A binder for this site on the bacterial PTS transporter subunit EIIA has to cover exposed hydrophobic side chains that lie among histidines, lysines and arginines. The chemical problem is to bury the nonpolar surface without stranding the polar and charged groups beside it. All structures and effects described here are computational predictions, and none has been checked by experiment.

Target sequence: MRLSDLFSDENIELDFPPAEKEKLLEEIIKDLDSKALIKDYDLTLQHVIEREKVMSTGIGNGVAIPHAYSDGVNQLVAGFFRTSHGVDFSAVDGKAVDLIFIILGPKENRRDHIKILAKISRLLHHEEFREGLRKAPTPKAVFDVFKRFGDR

Starting design, an 86-residue minibinder: MKEYEPDSIEIFLLVLAALLAKSKGKKKLRKYITGLLDEMEEFIDNVESDESLDKLDKVVEKNEKRFFKKAEKYLEEDEEEEEEEQ

The predicted pose of the binder on its target:
């Protein structure tokens, strides 16, 4: 599975408004719902918040990967959100987060869920990948970064 | 309990990524964690069955403490090198 296969201009949002962590997750799910990617908003949000409470997905270097298994979606759903200012995500390195990958899917999609999480986790230690995402002026440029790093 | 139960492979991946983010300037630790992440991503990318994931579940569960103990050892070695005088 290629990272670029999960993304298009429709699930890439730049200059997304910052908010407190839980409110930000609400707005992210609302954005995906407005694009018909969510089947059950309340259930999806509940599962994302419950997963986040287990262990923060703010993994450092300004990145968070909120994710959950949820029957609130019909299939694997991904989104990339870049906020205009850093958000306190209780990240492990104490730094504010501006790059957010959200991954959602029903439990039967476990293999794909794990494949995407492994790929993103590996790529996020590369500064060039993170800086490419921060400097991208358009969703198409973000998509090109995904192709350059995530399709190998 | 009866609440959301996290996936052990996903948690392990995130812990490794988090350790890597906190390892700036710690060469041995970074090399070890990067190596683990690269190996896991390569294995996972080639998974075509739930049975293969179940095997990885067992490997992670049985070896998690050993992996983190080795990471701690490399962290200590990197700190000793940074504290060298002269």
């Amino acid at each position: 599975m290629r990272l670029s296969d999960l993304f298009s201009d429709e699930n890439i949002e730049l200059d997304f408004p910052p908010a407190e962590k839980e409110k930000l997750l609400e707005e992210i799910i609302k954005d995906l719902d407005s694009k018909a990617l969510i089947k059950d908003y309340d259930l999806t949000l509940q599962h994302v918040i419950e997963r986040e409470k287990v262990m923060s997905t703010g993994i450092g270097n300004g990145v968070a990967i909120p994710h959950a298994y949820s029957d609130g979606v019909n299939q694997l759903v991904a989104g990339f959100f870049r906020t205009s200012h850093g958000v306190d995500f209780s990240a492990v390195d104490g730094k504010a987060v501006d790059l957010i990958f959200i991954i959602l899917g029903p439990k039967e999609n476990r293999r794909d869920h794990i494949k995407i999480l492994a790929k993103i986790s590996r790529l996020l230690h590369h500064e060039e990948f993170r800086e490419g995402l921060r400097k991208a002026p358009t969703p198409k440029a973000v998509f090109d970064v995904f192709k350059r790093f995530g399709d190998r | 309990m009866k609440e959301y139960e996290p996936d052990s492979i996903e948690i392990f991946l995130l812990v490794l990524a988090a350790l890597l983010a906190k390892s700036k300037g710690k060469k041995k630790l970074r090399k070890y964690i990067t190596g683990l992440l690269d190996e896991m991503e390569e294995f996972i990318d080639n998974v075509e069955s739930d049975e293969s994931l179940d095997k990885l579940d067992k490997v992670v569960e049985k070896n998690e403490k050993r992996f983190f103990k080795k990471a701690e050892k490399y962290l200590e070695e990197d700190e000793e090198e940074e504290e060298e005088e002269q």

The binder's first helix lies across target Met55, Ile59, His67 and Leu117. Its second follows the target helix that carries Ile114, Ala118 and Arg122, and its third begins near target Arg110 and Arg111. Substitutions always refer to the binder. Each variant is made from the current lead, initially the starting design, and compared with it.

The first variant is Ala17Leu + Ser49Asp. Ala17, in the first helix, rests on target Ile59, while the loop residue Ser49 only grazes target Arg111. The pair is expected to enhance affinity and becomes the current lead. Leu17 keeps the Ile59 contact and reaches target Ser121, whereas Asp49 remains peripheral. Better filling of the space between Ile59 and Ser121 is the likelier explanation, although neither substitution is tested alone.

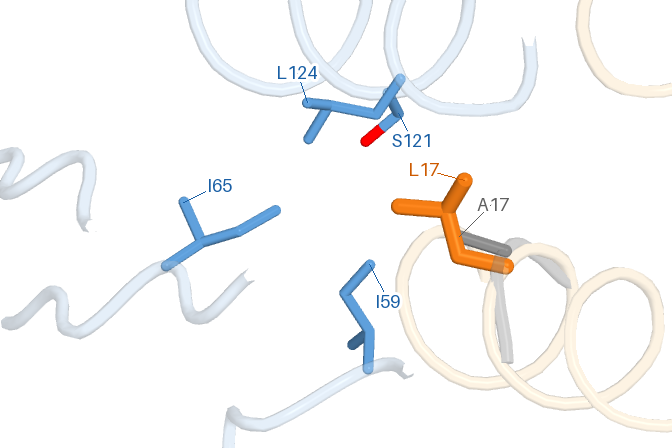
Ala17Leu near target Ile59, Ile65, Ser121 and Leu124, with the old side chain gray, the new one orange and target residues blue. The close-ups each come from a single predicted structure, whose polar contacts are dashed; the text follows the consensus of the predictions, so the two can differ.

Ile9Val + Glu10Lys + Leu14Phe + Ala18Ile alters the first helix. Ile9 contacts target Ile114, Glu10 hydrogen-bonds to target Tyr69 and His113, Leu14 sits among target Met55, Thr57, Ile59, His67 and Leu117, and Ala18 meets target Val92. Together they are expected to reduce affinity. Lys10 loses the hydrogen bonds and brings positive charge close to target Arg51, a plausible penalty. Val9 also withdraws from Ile114 and Phe14 gives up Met55, so the cost may be shared.

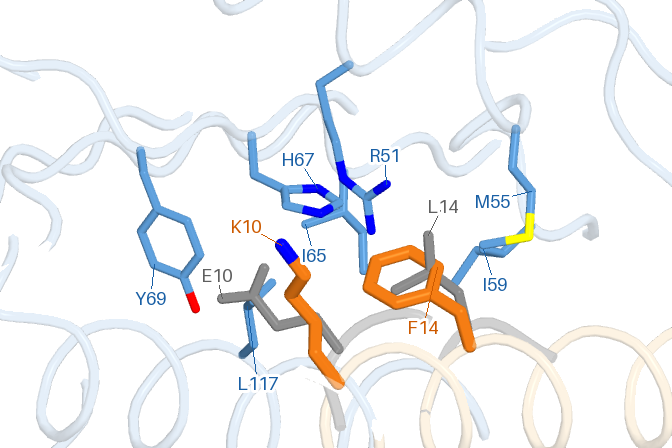
Leu14Phe and Glu10Lys with target Arg51, Met55, His67 and Tyr69.

In Lys2Asn + Asp38Glu, the replaced lysine has no stable target contact, and the aspartate lies against target Arg122 from the second helix. Predicted affinity is essentially unchanged. Glu38 meets the same arginine and Asn2 just brushes target Glu50, suggesting that either acid length fits at position 38.

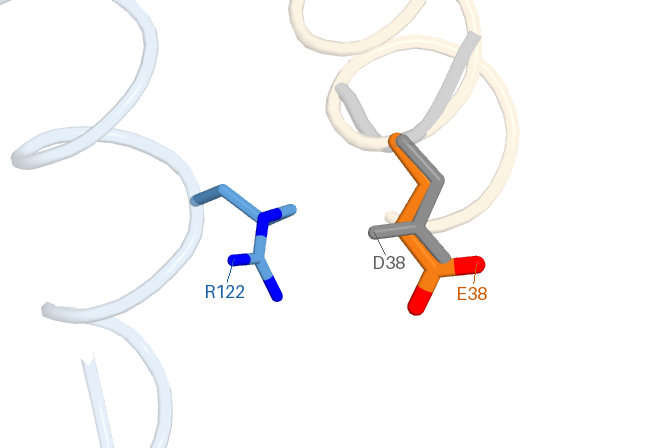
Asp38Glu beside target Arg122.

Met1Asn + Glu41Asp changes the binder's N-terminal residue, which skims target Gln46, and a second-helix acid that rests on target Ala118 and forms salt bridges with target Lys119 and Arg122. No appreciable change in affinity is expected. Asp41 retains these interactions, so the shorter acid apparently still reaches its partners.

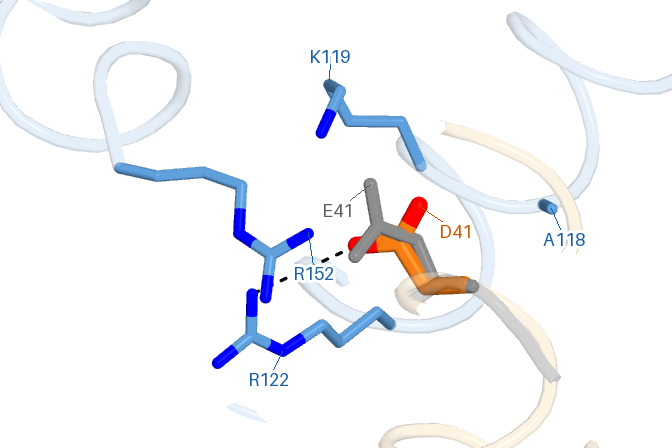
Glu41Asp with target Ala118, Lys119 and Arg122.

Leu14Ile + Glu48Asp involves the leucine among target Met55, Ile59 and His67 and a loop glutamate at the fringe of target Arg111. Affinity is expected to stay about the same. Ile14 keeps those neighbors but loses target Thr57 and Leu117, while the backbone of Asp48 hydrogen-bonds to Arg111. An aliphatic side chain of the same size seems to serve adequately at position 14.

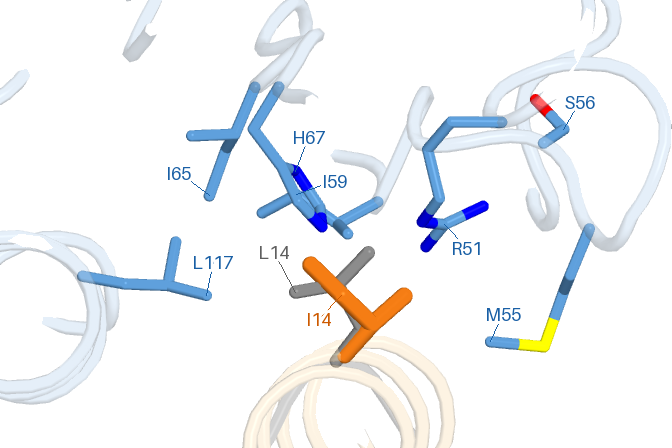
Leu14Ile among target Met55, Ile59, His67 and Leu117.

Lys2Arg + Leu14Lys + Asp57Tyr replaces the noncontacting Lys2, the same leucine, and a third-helix aspartate that pairs with target Arg110. A large reduction in affinity is expected. Lys14 hydrogen-bonds to the backbone of target Ser56 and touches target Met55 and Val92, abandoning Ile59, His67 and Leu117. Tyr57 lies against Arg110 without a salt bridge, and binder Asp7 and Glu10 lose their hydrogen bonds to target Tyr69. Vacating a largely nonpolar pocket and removing a charge pair could both contribute.

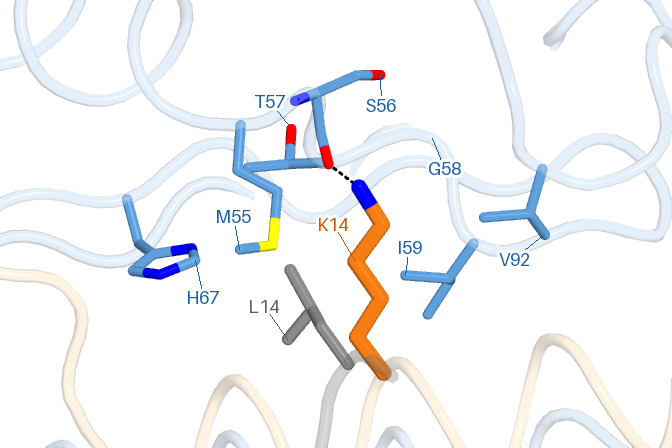
Leu14Lys with target Met55, Ser56, Ile59 and Val92.

Glu48Ser + Leu53Tyr combines the peripheral loop glutamate with a third-helix leucine that nestles against target Arg110, Arg111 and Ile114. This variant is expected to reduce affinity. Tyr53 keeps those contacts and hydrogen-bonds to target Tyr69, and the Ser48 backbone bonds to Arg111. However, binder Glu10 loses Tyr69 and binder Asp7 loses its salt bridge to Arg110. The larger ring may displace existing polar interactions that are worth more than its own.

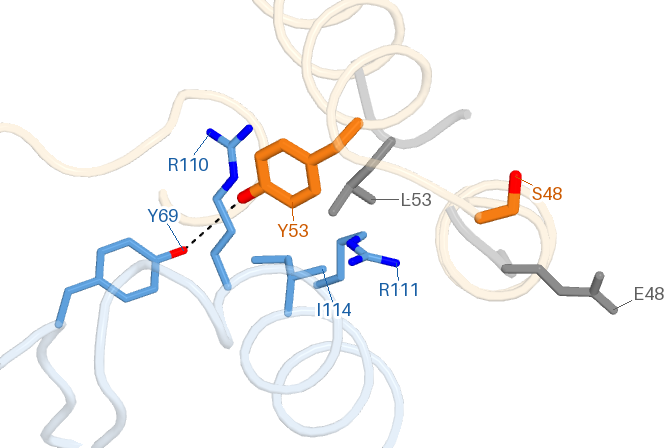
Leu53Tyr with target Tyr69, Arg110, Arg111 and Ile114.

Leu20Ala + Asp49Glu acts on a first-helix leucine that contacts target His125 and on the loop acid near target Arg111. The expected affinity barely moves. Ala20 nearly loses the histidine, but binder Leu17, Thr34 and Leu37 make new contacts with it, which may compensate. Glu49 stays at the margin.

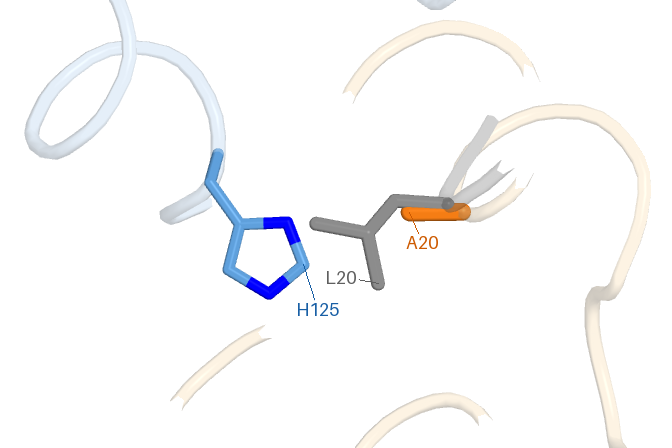
Leu20Ala beside target His125.

In Ile9Phe + Val15Gln + Asp49Gly, the original residues contact target Ile114, contact target Met55 and graze target Arg111, respectively. Affinity is expected to fall sharply. Each replacement keeps the same neighbor, though binder Glu10 loses Ile114, Leu14 loses target Leu117 and Thr34 loses target His125. The contacts do not single out a cause. A bulky ring, a polar amide against methionine and a more flexible loop are all candidates.

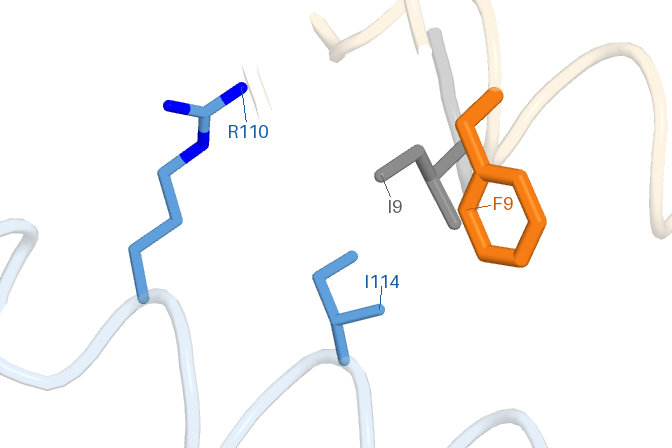
Ile9Phe near target Arg110 and Ile114.

Asp49Thr + Glu76Lys changes the loop acid at the edge of target Arg111 and a third-helix glutamate with no persistent target contact. The predicted effect on affinity is negligible. Thr49 is equally peripheral and Lys76 makes no steady contact either. Position 49 therefore seems not to need a negative charge, which supports Leu17 as the source of the earlier gain.

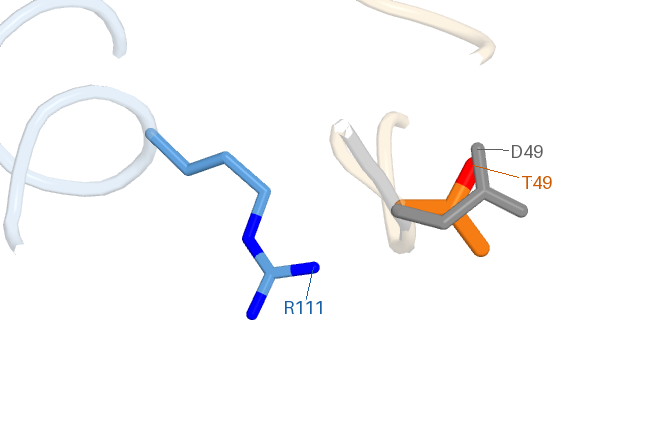
Asp49Thr near target Arg111.

Ala21Leu + Asp50Ala replaces a first-helix alanine lying on target Gly60 and a third-helix aspartate paired with target Arg111. Reduced affinity is expected. Leu21 extends to target Ile59, Asn61 and His125, but Ala50 has no stable partner, and binder Leu14 and Ala18 lose target Leu117 and Val92, respectively. The missing salt bridge may outweigh the added packing, or the leucine may prop the helix away from the surface.

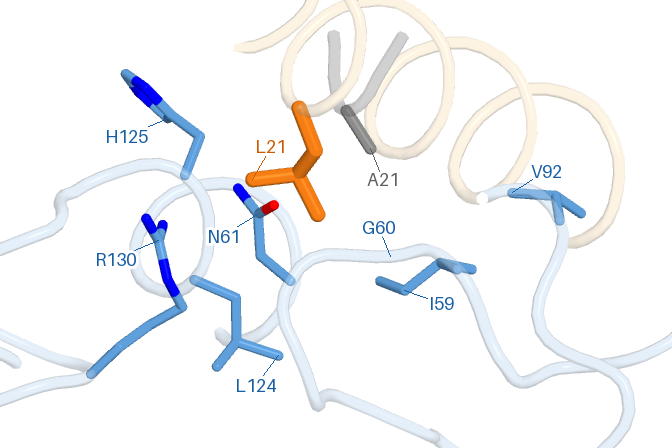
Ala21Leu with target Ile59, Gly60, Asn61 and His125.

Met1Asn + Glu5Ala + Glu41Asp + Ile44Val joins a pair seen earlier to two further substitutions. Binder Met1 skims target Gln46, Glu5 has no steady partner, Glu41 bridges target Lys119 and Arg122, and Ile44 in the second helix covers target Ile114, Lys115 and Ala118. The combination is expected to enhance affinity, and all four substitutions pass into the current lead. Asp41 and Val44 preserve their contacts, Ala5 lightly touches target Tyr69 and Lys107, and binder Leu13 gains target Ser121. Binder Tyr4 shifts toward target His47. Since Met1Asn + Glu41Asp was neutral, the benefit probably involves Ala5 or Val44, perhaps by letting the N-terminal loop or the helices settle differently.

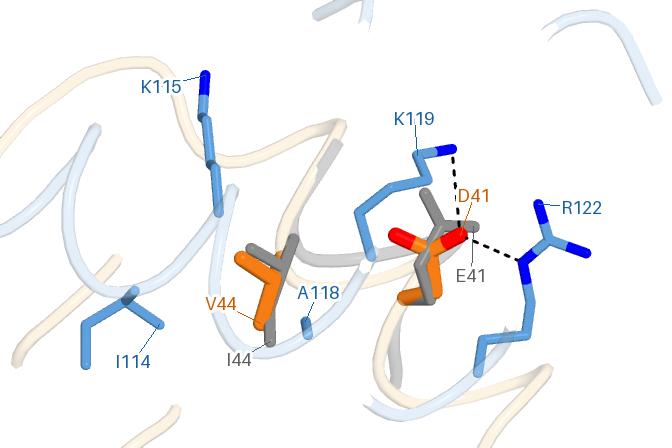
Glu41Asp and Ile44Val along target Ile114, Lys115, Ala118, Lys119 and Arg122.

Thr34Ser + Leu37Trp concerns second-helix residues that contact target His125 and Ser121, respectively. The variant is expected to reduce affinity. Ser34 loses its contact, and although Trp37 adds target Arg122, binder Leu13 comes away from target Leu117 and Ser121 and binder Ile9 from target Ile114. The indole may be too large to let the neighboring helix seat properly.

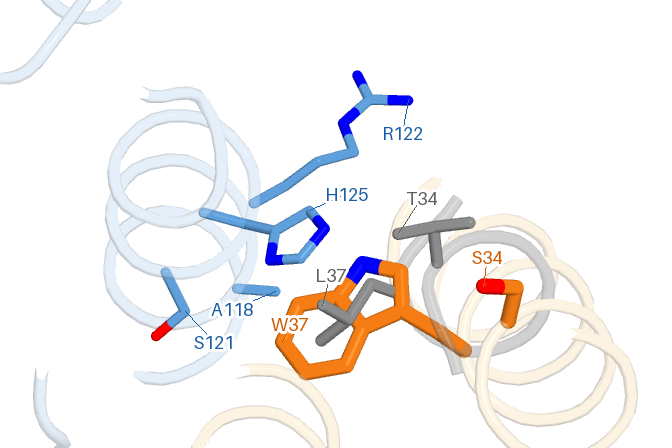
Leu37Trp and Thr34Ser with target Ser121, Arg122 and His125.

In Arg30Tyr + Asp41Ile + Val47Phe, Arg30 starts at the edge of target His125 and Asp41 pairs with target Lys119 and Arg122. The loop residue Val47 rests on target Arg111, with a backbone hydrogen bond to target Lys115. A reduction in affinity is predicted. Ile41 contacts target Ala118 and Arg122 but cannot form salt bridges, Phe47 keeps the backbone bond while leaving Arg111, and Tyr30 remains marginal. Lost charge pairing is a likely contributor.

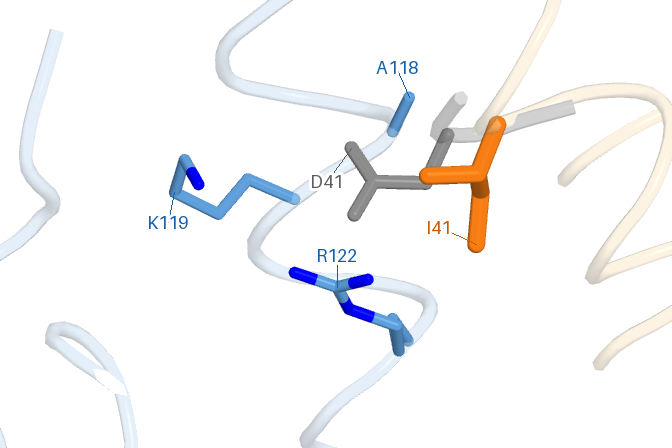
Asp41Ile with target Ala118, Lys119 and Arg122.

Asp41Leu + Val44Gln replaces the same salt-bridging aspartate and the valine over target Ile114, Lys115 and Ala118. Here affinity is expected to drop substantially. Leu41 forfeits the salt bridges, and Gln44 retains only Ile114. The pair seems to invert what this target helix suits, offering hydrocarbon to its charges and an amide to its nonpolar patch.

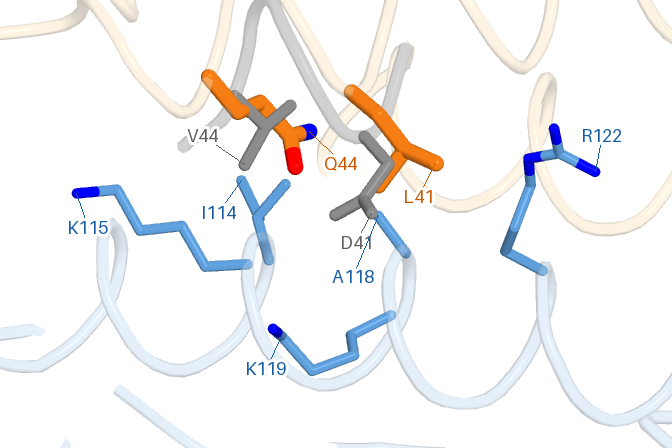
Asp41Leu and Val44Gln along target Ile114, Lys115, Ala118, Lys119 and Arg122.

Leu14Tyr + Val47Tyr exchanges the leucine now touching target Met55, Ile59 and His67 and the valine on target Arg111. Affinity is expected to be greatly reduced. Tyr14 keeps its neighbors and adds target Thr57. Tyr47 loses the packing on Arg111, and its backbone hydrogen bond moves there from target Lys115. Binder Asp41 also loses close contact with target Ala118 and Lys119, suggesting that one or both rings disturb the fit beyond their own sites.

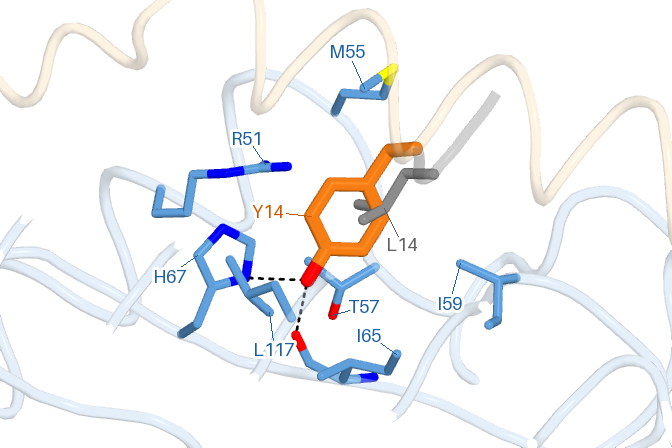
Leu14Tyr among target Met55, Thr57, Ile59 and His67.

Glu10Arg + Leu17Val + Asp41Glu changes the glutamate bonded to target Tyr69, the leucine spanning target Ile59 and Ser121, and the acid between target Lys119 and Arg122. A marked loss of affinity is expected. Arg10 loses the hydrogen bond and, like Lys10 before it, approaches the positive charge of target Arg51. Val17 keeps its neighbors with less bulk, and Glu41 keeps the salt bridges. Because the two acids at position 41 were interchangeable earlier, the charge reversal is the main suspect, possibly aggravated by the smaller residue at 17.

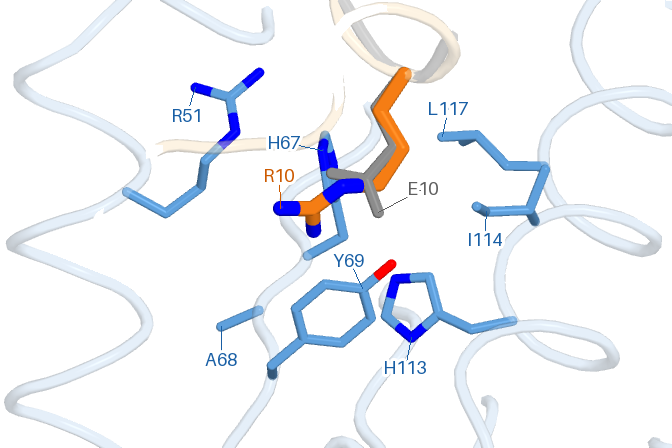
Glu10Arg near target Arg51, His67, Tyr69 and Leu117.

In Leu14Ile + Asp38Asn + Asp45Ser, Leu14 occupies its pocket by target His67, Asp38 lies against target Arg122, and Asp45 in the second helix hydrogen-bonds to the backbone of target Met1. Expected affinity is about level with that of the current lead. Ile14 and Asn38 preserve their contacts, while Ser45 loses the hydrogen bond and merely brushes target Lys115. Neither acid appears essential, although new interactions of binder Asp7 with target Lys107 and binder Glu10 with target His113 may offset a loss.

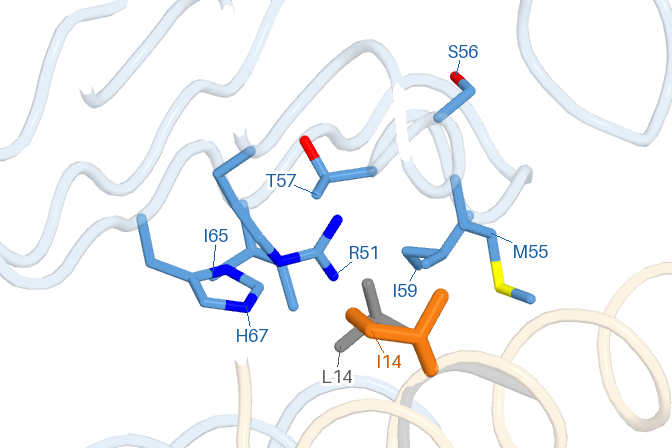
Leu14Ile with target Met55, Ile59, Ile65 and His67.

Leu14Met + Ala18Lys + Lys22Leu runs along one face of the first helix, where Leu14 contacts target Met55, Ile59 and His67, and both Ala18 and Lys22 touch target Val92. These substitutions are expected to enhance affinity and are carried forward. Met14 moves to target Ile65 while keeping His67. Lys18 takes over Met55 and Ile59, retains Val92 and hydrogen-bonds to the backbone of target Ser56, and Leu22 covers Val92 and target Asp93. Lysine at 14 made the same hydrogen bond but left His67. From position 18 it can apparently do so while a flexible hydrophobic residue fills the pocket, although the individual contributions are not separated.

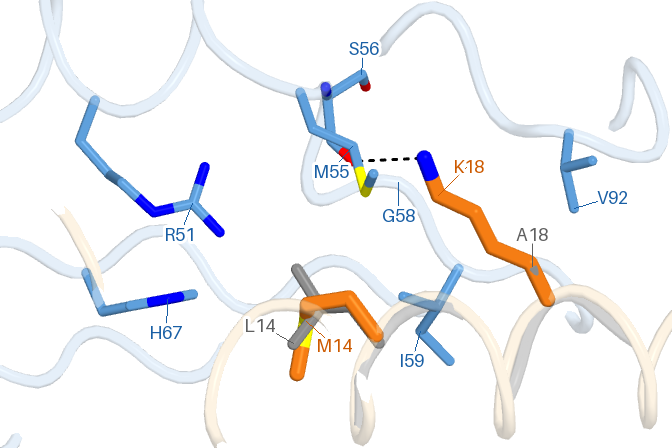
Leu14Met and Ala18Lys with target Met55, Ser56, Ile59, His67 and Val92.

This last variant is the best overall. It carries Met1Asn + Glu5Ala + Leu14Met + Ala17Leu + Ala18Lys + Lys22Leu + Glu41Asp + Ile44Val + Ser49Asp. Its interface is predicted with confidence, and its expected affinity is far greater than that of the starting design.

Final design: NKEYAPDSIEIFLMVLLKLLALSKGKKKLRKYITGLLDEMDEFVDNVEDDESLDKLDKVVEKNEKRFFKKAEKYLEEDEEEEEEEQ

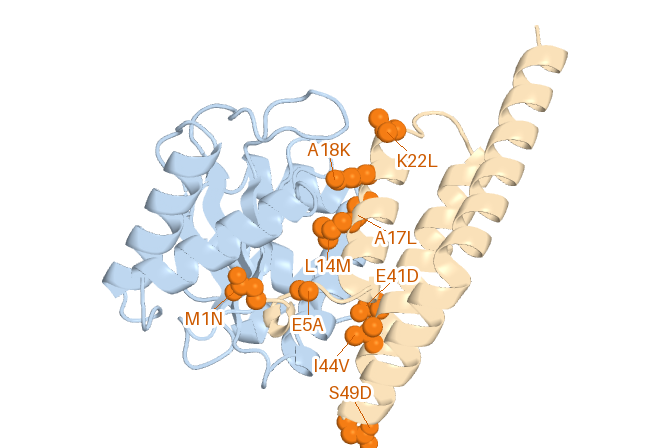
The whole final complex, with the target pale blue, the binder pale orange and side chains that differ from the start as orange spheres.

For this target, the predictions favor a core of medium-sized nonpolar side chains: binder Met14 by target Ile65 and His67, Leu17 between target Ile59 and Ser121, and Ile9, Val44 and Leu53 around target Ile114. Binder Leu13 covers target Leu117 and Ala118, and Val15 meets target Met55. At the edge, the favored design has Lys18 reaching the target Ser56 backbone and Leu22 over target Val92.

Around this core, the predictions favor acids at binder position 10, by target Tyr69 and Arg51, and at position 41, between target Lys119 and Arg122. The aspartates facing target Arg110 and Arg111 also seem worth keeping, whereas positions 20, 38, 45 and 49 appear more permissive. Features to avoid, each inferred from variants with several substitutions, are positive charge at 10 or 14, a hydrophobic residue at 41, glutamine at 15 or 44, and aromatic rings at 9, 14, 37, 47 or 53.